An exposed β-strand edge poses a double chemical problem: its backbone needs hydrogen-bond partners, while the greasy side chains around it need shelter from water. The target here, a PfkB family carbohydrate kinase from Escherichia coli, presents such a strand beside a helix. All structures and binding outcomes below are computational estimates, and none has been measured.

The target sequence, which may be one domain of the protein: MREKDYIVIICSANIDVAGYSHHPLNYADSNPGKIKFTPGGVGRNIAHNLALLGKNAWLLSAVGGDFYGQSLLAQTNQSGVYVDKCLIVPGENTSSYLSLLDNTGEMLVAINDMSISDCISAEFLAQHQEFI

The starting minibinder: DSRRIVIIAKALPDFSTVVFTIRDLESGRTATPYAVKDKDGKPVVVYVKFDNKDPRPIKTETESSDDEKEIAELFQEALLEFLEYIQR

Structure prediction before any mutation:
């Protein structure tokens, strides 16, 4: 690829929130443990890796106006991915995948909220038509 | 002037399937990675179809406990092979 060439990744991006209990789970109770926040999304991860390989990678995704959206974009940009064309949606939550793991590391349950991905619409893409 | 490669990456609601479409807008060439599953729903082979050519397997030795992560890595490998293909 030439120096001016670029890759546009149109995808959802999310924050993975994993809670690891130190002990066997007590349902309907607070369980001491560790909580890990990790940027996620297959398309975001590919953009991240392409930027590390020196490719011009542009992420076209949607995030909320929340702290997690700002953090997800900042961390992705730190790898060299261009994120300035992402849609920021003030009234929506950034996509998230919440998982609870027991003391053996086995996932008990997960809840996902990927509804903001519907904001990656034909209208949004049309606004970037000349770029895409 | 600039070559543009557009990737659409979408996970279906059941999280068992990831849809990737890859297009080079300069040449019009495309890549479509997909997984073939056995009777138990376990992924066996990932293929990639370049343009209208016959599908080719993306070979890997992946019998891990995290099949979804392995599929994502195989789709990334298909993309890297496509980037080499369009330079020919």
């Amino acid at each position: 690829m030439r120096e001016k060439d670029y890759i546009v990744i149109i995808c959802s991006a999310n924050i993975d929130v994993a809670g690891y209990s130190h002990h066997p789970l007590n349902y309907a109770d607070s369980n001491p443990g560790k909580i890990k926040f990790t940027p996620g999304g297959v398309g975001r991860n590919i953009a991240h890796n392409l930027a590390l390989l020196g490719k011009n990678a542009w992420l076209l995704s949607a995030v909320g106006g929340d702290f997690y959206g700002q953090s997800l974009l900042a961390q992705t940009n730190q790898s060299g991915v261009y994120v300035d064309k992402c849609l920021i949606v003030p009234g929506e939550n950034t996509s998230s995948y919440l998982s609870l793991l027991d003391n053996t590391g086995e996932m008990l349950v997960a809840i996902n909220d990927m509804s903001i991905s519907d904001c990656i619409s034909a209208e949004f893409l049309a606004q970037h038509q000349e770029f895409i | 002037d600039s070559r543009r490669i557009v990737i659409i990456a979408k996970a279906l609601p059941d999280f068992s399937t990831v849809v990737f479409t890859i297009r080079d807008l300069e040449s019009g060439r495309t890549a479509t990675p997909y997984a073939v599953k056995d009777k138990d729903g376990k992924p066996v082979v990932v293929y990639v179809k370049f343009d209208n050519k016959d599908p080719r397997p993306i070979k890997t030795e992946t019998e891990s406990s995290d099949d979804e992560k392995e599929i994502a890595e195989l789709f990334q490998e298909a993309l890297l092979e496509f980037l080499e293909y369009i330079q020919r």

At the start, the binder's first strand runs along the target's, with the backbones of binder R3, I5, I7 and A9 pairing with target Y6, V8 and I10. The binder's helix lies against target V42, N49 and L50. Each step applies its replacements to the best design so far and is compared with that design. Residues belong to the binder unless marked as the target's.

## Step 1: Positions 8 and 87

What does I8->N + Q87->E do? The calculation favors it, and both replacements are carried forward. In the first strand, N8 gives up most of the packing that I8 has against target I10. Near the helix end, E87 turns a glancing contact with target M1 into a hydrogen bond to its backbone. That bond may outweigh the lost packing, but neither replacement is tested alone.

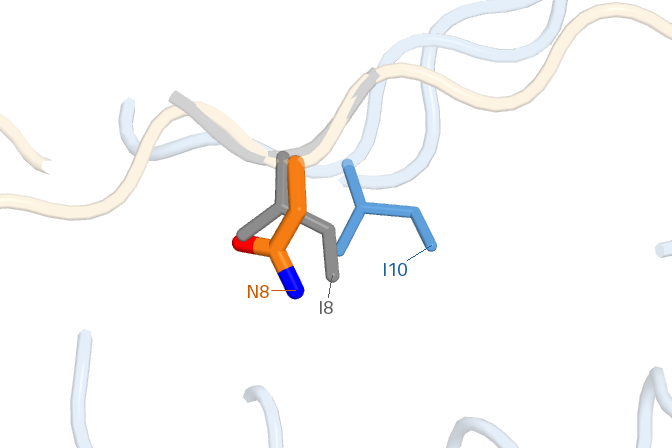
I8->N beside target I10, with the old side chain in gray, the new one in orange and the target in blue. Here and below, any dashes link polar atoms that lie close in one sampled model; the text follows the consensus of the predictions, so the two can differ.

## Step 2: Positions 3 and 15

How does R3->F + F15->R fare? It ranks worse and is dropped. F3 keeps the contacts with target D5 and Y6 and removes a positive charge near target R2. In another loop, R15 loses the phenylalanine's packing against target M114, and the salt bridge from E26 to target R2 also disappears. These losses plausibly outweigh any relief from repulsion.

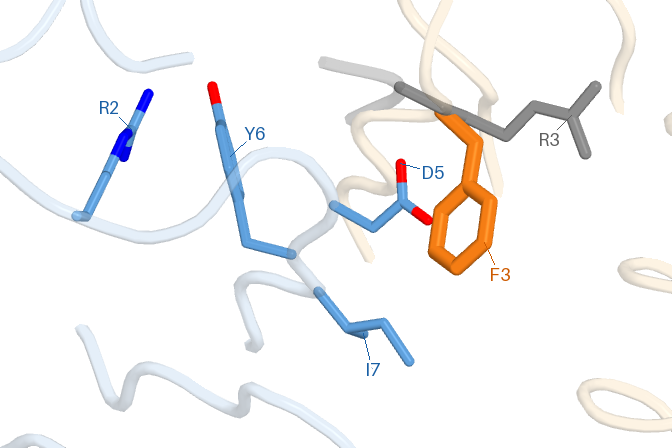
R3->F with target R2, D5, Y6 and I7.

## Step 3: Positions 76 and 80

What comes of Q76->M + L80->V? The ranking stays about level, so neither is kept. On the helix, M76 trades a hydrogen bond to target N49 for wider packing across target I46, N49 and L50. The shorter V80 no longer reaches target L53, so a gain and a loss may cancel.

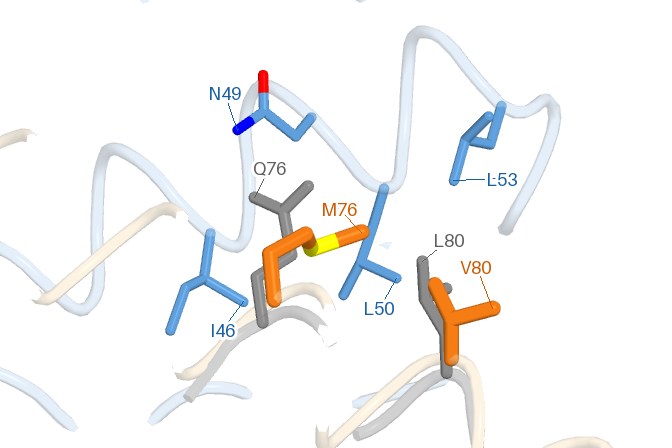
Q76->M + L80->V facing target I46, N49, L50 and L53.

## Step 4: Positions 3 and 9

How does the model judge R3->M + A9->V? It finds binding about as likely as before, and the pair is set aside. V9 retains the backbone pairing with target I10 and adds packing against target V42 and G43. M3, however, loses the hydrogen bonds to target D5 and Y6, and neighboring R4 loses those to target E130 and I132. One end of the strand seems to tighten as the other loosens.

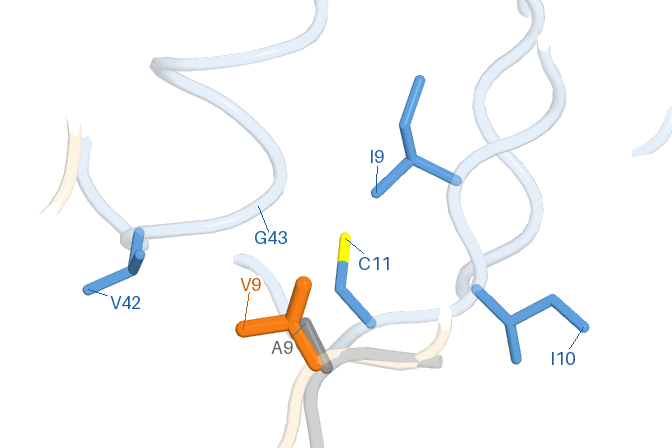
A9->V among target I9, I10, C11, V42 and G43.

## Step 5: Positions 2 and 15

What happens with S2->L + F15->M? The calculation shows no real preference, and the best design so far stands. L2 touches target Y6 as well as K4, while the flexible M15 extends its contact from target M114 to Y97 and N112. The contacts do not explain why this extra packing brings no benefit.

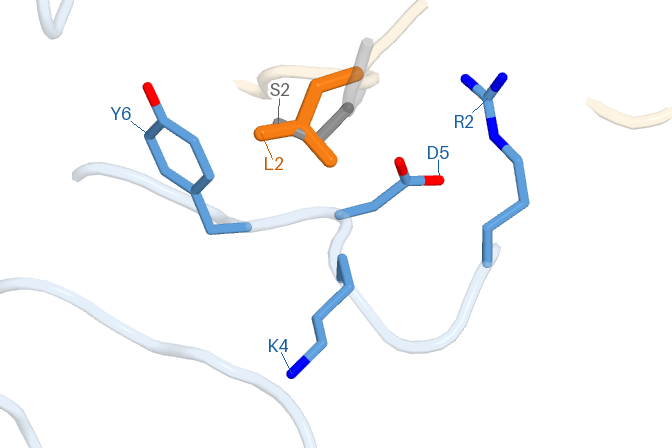
S2->L near target R2, K4, D5 and Y6.

## Step 6: Positions 1, 9 and 76

Where does D1->S + A9->V + Q76->T rank? It ranks better and becomes the best design so far. S1, like the aspartate, only grazes target R2. V9 adds packing against target C11 and G43, and T76 stays against target N49 without the glutamine's hydrogen bond.

Along the helix, E68 now hydrogen-bonds to the backbone of target G41, A72 meets target N45, and F75 meets target I46. The helix may be seated more snugly, though no single replacement can take the credit.

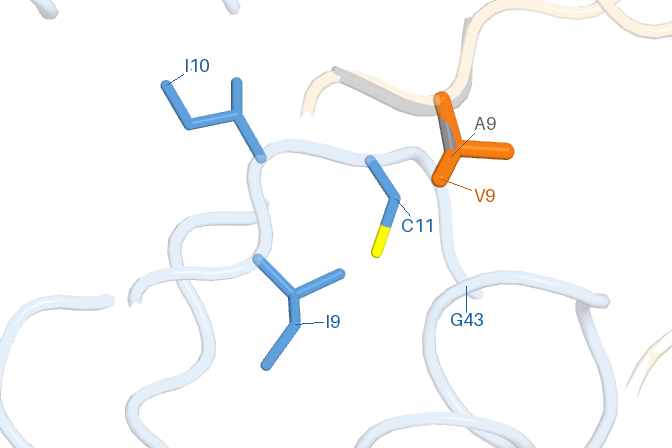
A9->V with target I9, I10, C11 and G43.

## Step 7: Positions 30 and 76

What is the effect of T30->S + T76->S? The model makes this design less likely to bind, and it is discarded. Position 30, in the third strand, has no lasting target contact with either residue. S76 lacks threonine's methyl group and merely brushes target I46 and N49. Weaker packing against target N49 is the likelier cause, although serine could also make the third strand less stable.

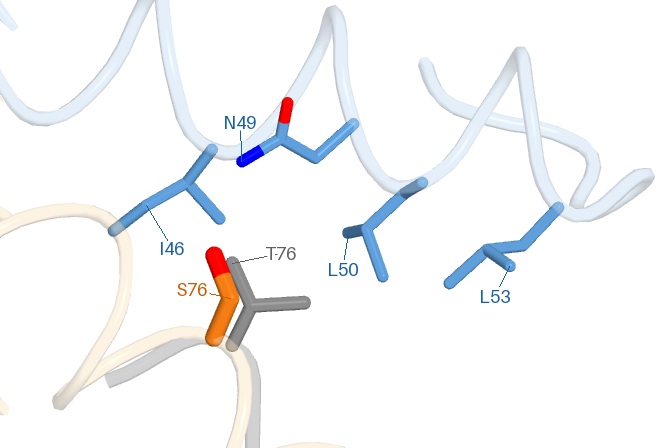
T76->S opposite target I46, N49, L50 and L53.

## Step 8: Positions 20 and 26

How does F20->W + E26->M turn out? It is disfavored by the calculation and left behind. In the second strand, F20 rests against target I46, whereas W20 finds no stable contact, perhaps because its larger ring does not fit. The uncharged M26 cannot keep the salt bridge to target R2. Either loss could account for the result.

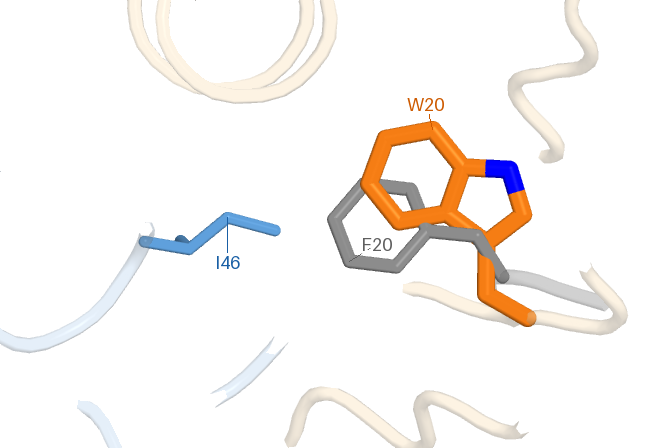
F20->W beside target I46.

## Step 9: Positions 4, 80 and 87

What follows from R4->V + L80->E + E87->F? The design ranks worse, so none is retained. V4 still touches target Y6 but loses the arginine's hold on target E130 and I132. E80 brings a charge to the nonpolar target L53 and hardly contacts it. F87 lies against target M1, but its ring cannot replace the glutamate's hydrogen bond. With the E26 salt bridge also gone, there are several possible causes.

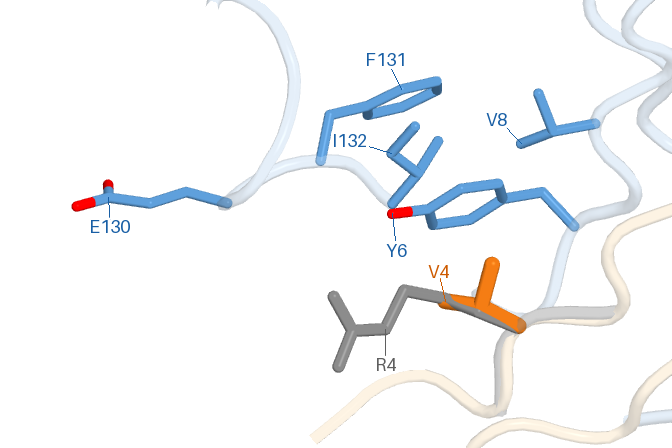
R4->V with target Y6, V8, E130, F131 and I132.

## Step 10: Positions 3 and 15

What does the calculation make of R3->Y + F15->K? It rates the design about the same, and nothing is carried forward. Y3 preserves the backbone bonds, removes the like charge near target R2 and spreads onto target Y6 and I7. K15 loses contact with target M114, R4 lets go of target I132, and the E26 salt bridge breaks. The tyrosine's gains may offset these losses.

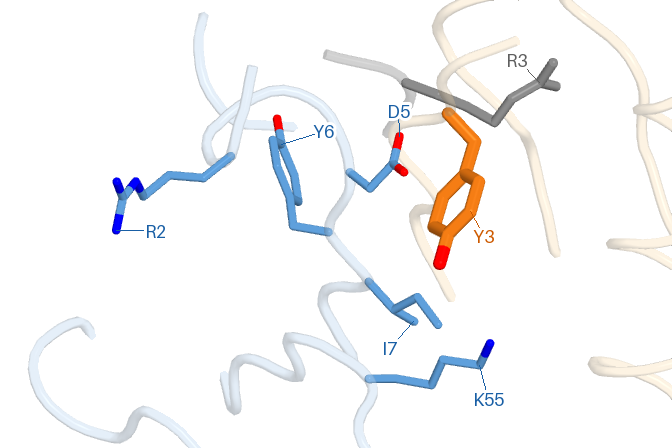
R3->Y among target R2, D5, Y6, I7 and K55.

## Step 11: Positions 25 and 69

How does L25->N + K69->Y compare? It roughly ties with the best design so far, which stays in place. Loop residue N25 turns a faint contact with target I132 into a hydrogen bond to its backbone, but R4 loses its own bond there, suggesting a simple exchange of partners. Y69 only skims target T38 and N45, adding little to the lysine's marginal contact.

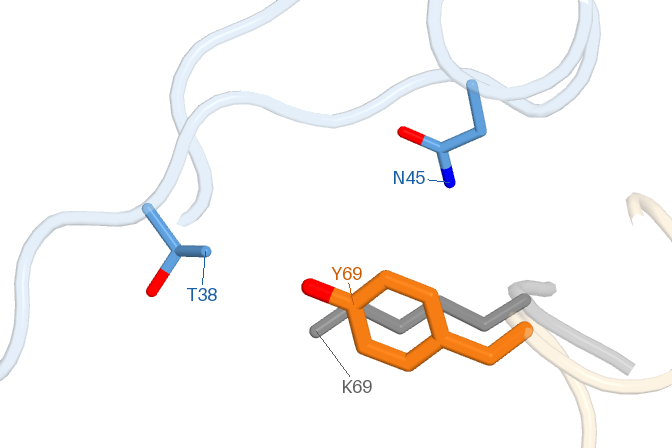
K69->Y near target T38 and N45.

## Step 12: Positions 4 and 68

What happens with R4->I + E68->D? The model finds the design more likely to bind, and both replacements are kept. The binder shifts on the target. Where R4 reaches toward target E130 and I132, I4 packs against target M1 and I7 and pairs its backbone with target Y6 and V8. That role previously belongs to I5, so the strand appears to slide by one residue. S1 and S2 gain hydrogen bonds to target Y6, and S1 also pairs with target E130.

On the helix, the shorter D68 keeps contact with target V42, gives up the bond to target G41 and no longer sits close to the negative target D16. Better hydrophobic burial and less repulsion may both contribute.

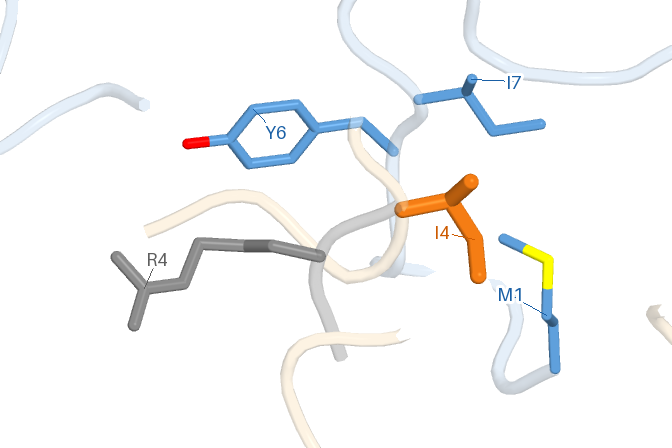
R4->I with target M1, Y6 and I7, the old binder laid onto the new pose.

## Step 13: Positions 4, 68 and 73

How does I4->R + D68->E + E73->K fare? It is disfavored and is not adopted. The earlier contacts return, with R4 reaching for target E130 and I132 and E68 close to target D16. S1 and S2 lose their new hydrogen bonds. Position 73 scarcely meets target N49 with either charge, so the reversions are the more probable cause.

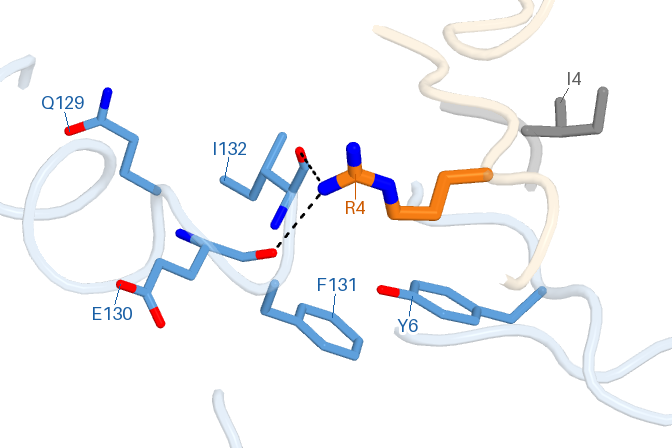
I4->R with target Y6 and Q129 through I132, the old binder overlaid on the new pose.

## Step 14: Positions 1 and 6

What does S1->W + V6->Y do? It ranks far worse, and both are dropped. W1 loses the backbone bonds to target Y6 and E130. V6 pairs with target V8 and I10 and packs against target I9, whereas the tyrosine only leans on target I10. The pose shifts, and S2 parts from target V8 and F131. Bulky rings at one or both positions seem incompatible with this strand alignment.

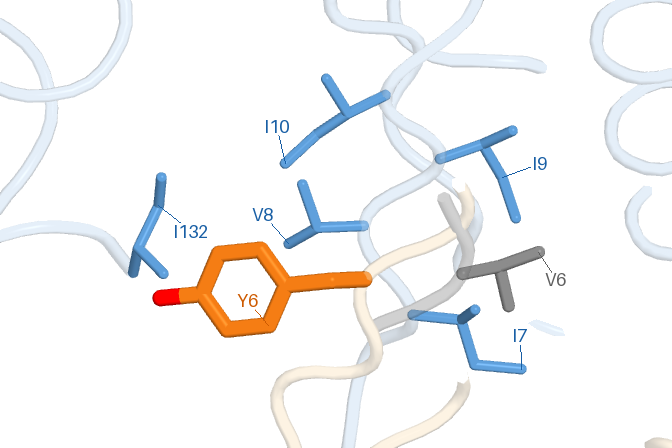
V6->Y alongside target I7 through I10 and I132.

## Step 15: Positions 4 and 73

Where does I4->R + E73->K rank? It ranks worse, leaving the best design so far unchanged. R4 again abandons the packing against target M1 and I7, and the strand slips back, while K73 remains peripheral. Since D68 is still present, the aspartate appears insufficient to hold the newer alignment.

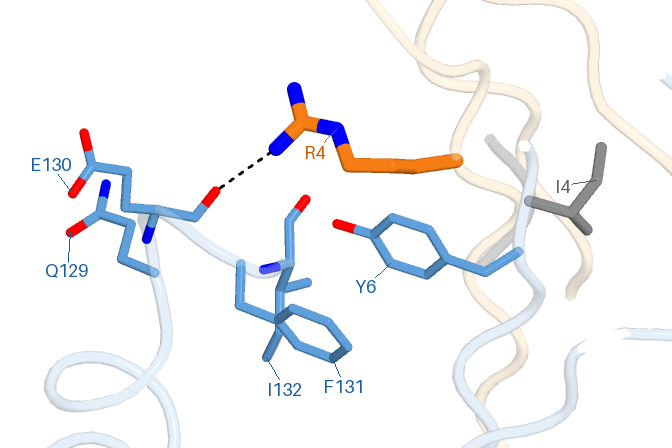
I4->R near target Y6, E130 and I132, with the old binder superimposed on the new pose.

## Step 16: Positions 27 and 68

What comes of S27->T + D68->E? Binding is less likely by the model, and the pair is rejected. Loop position 27 has no consistent target contact either way. E68 regains its bond to target G41 but again approaches target D16, and the pose shifts at the cost of hydrogen bonds from S1 and S2. This happens with I4 in place, suggesting that the length of the acidic side chain matters too.

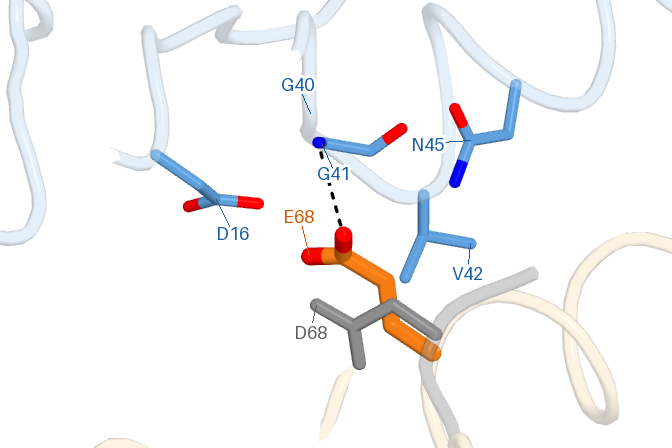
D68->E among target D16, G40, G41, V42 and N45.

## Step 17: Positions 25, 69 and 83

How does the model judge L25->I + K69->S + L83->K? It rates the design far less likely to bind, and none is kept. Positions 25 and 69 have only faint contacts to lose. L83, however, packs against target M1, and the charged K83 does not. S1 and S2 also lose backbone bonds. Uncovering the methionine is a plausible cause, though the lysine is not tested alone.

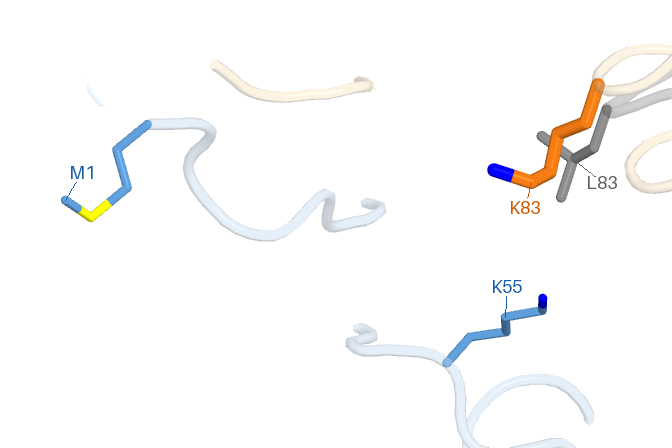
L83->K near target M1 and K55.

## Step 18: Positions 4 and 80

What is the effect of I4->R + L80->M? The calculation disfavors it, and it is set aside. M80 maintains contact with target L53 and also reaches target K55. R4 once more swaps target M1 and I7 for target E130 and I132, and S1 and S2 lose hydrogen bonds as the pose shifts. The added helix contact apparently cannot compensate.

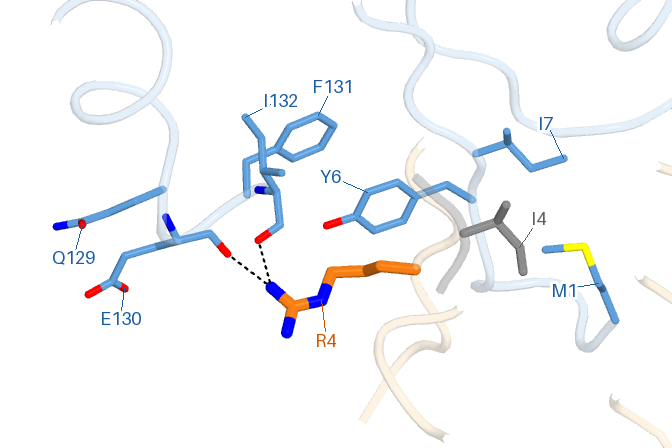
I4->R with target M1, Y6, I7 and Q129 through I132.

## The resulting design

The overall best design comes from step 12. It carries D1->S + R4->I + I8->N + A9->V + E68->D + Q76->T + Q87->E, ranks far better than the start, and has a confidently predicted interface.

Its sequence: SSRIIVINVKALPDFSTVVFTIRDLESGRTATPYAVKDKDGKPVVVYVKFDNKDPRPIKTETESSDDDKEIAELFTEALLEFLEYIER

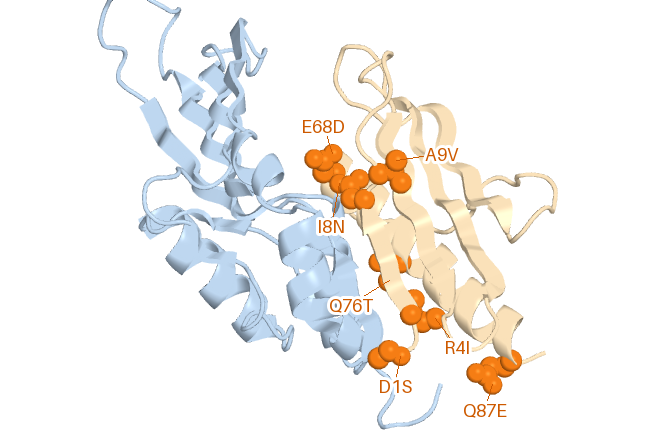
The whole final complex, with the target in pale blue, the binder in pale orange and the side chains that differ from the start as orange spheres.

## What this target wants

The predictions favor a well-aligned strand, with the backbones of I4, V6 and N8 paired along target Y6, V8 and I10. Branched nonpolar side chains suit positions 4 and 6, where they cover target M1, I7 and I9. Small serines at positions 1 and 2 accompany further backbone pairing with target E130 through I132.

Beside the strand, the favored design offers a hydrophobic face: F20 and F75 against target I46, I71 against target V42, L79 against target L50, L80 against target L53, and L83 against target M1. Threonine suits position 76, against target N49, and the shorter aspartate is preferred to glutamate at 68. Glutamates at 26 and 87 supply a salt bridge to target R2 and a hydrogen bond to target M1.

Because replacements come in groups, the warnings are inferences. The predictions argue against arginine at 4, large aromatics at 1 and 6, tryptophan at 20, serine at 76, and charges at 80 or 83. They favor keeping the strand aligned and the nonpolar surface covered over simply adding contacts in the loops.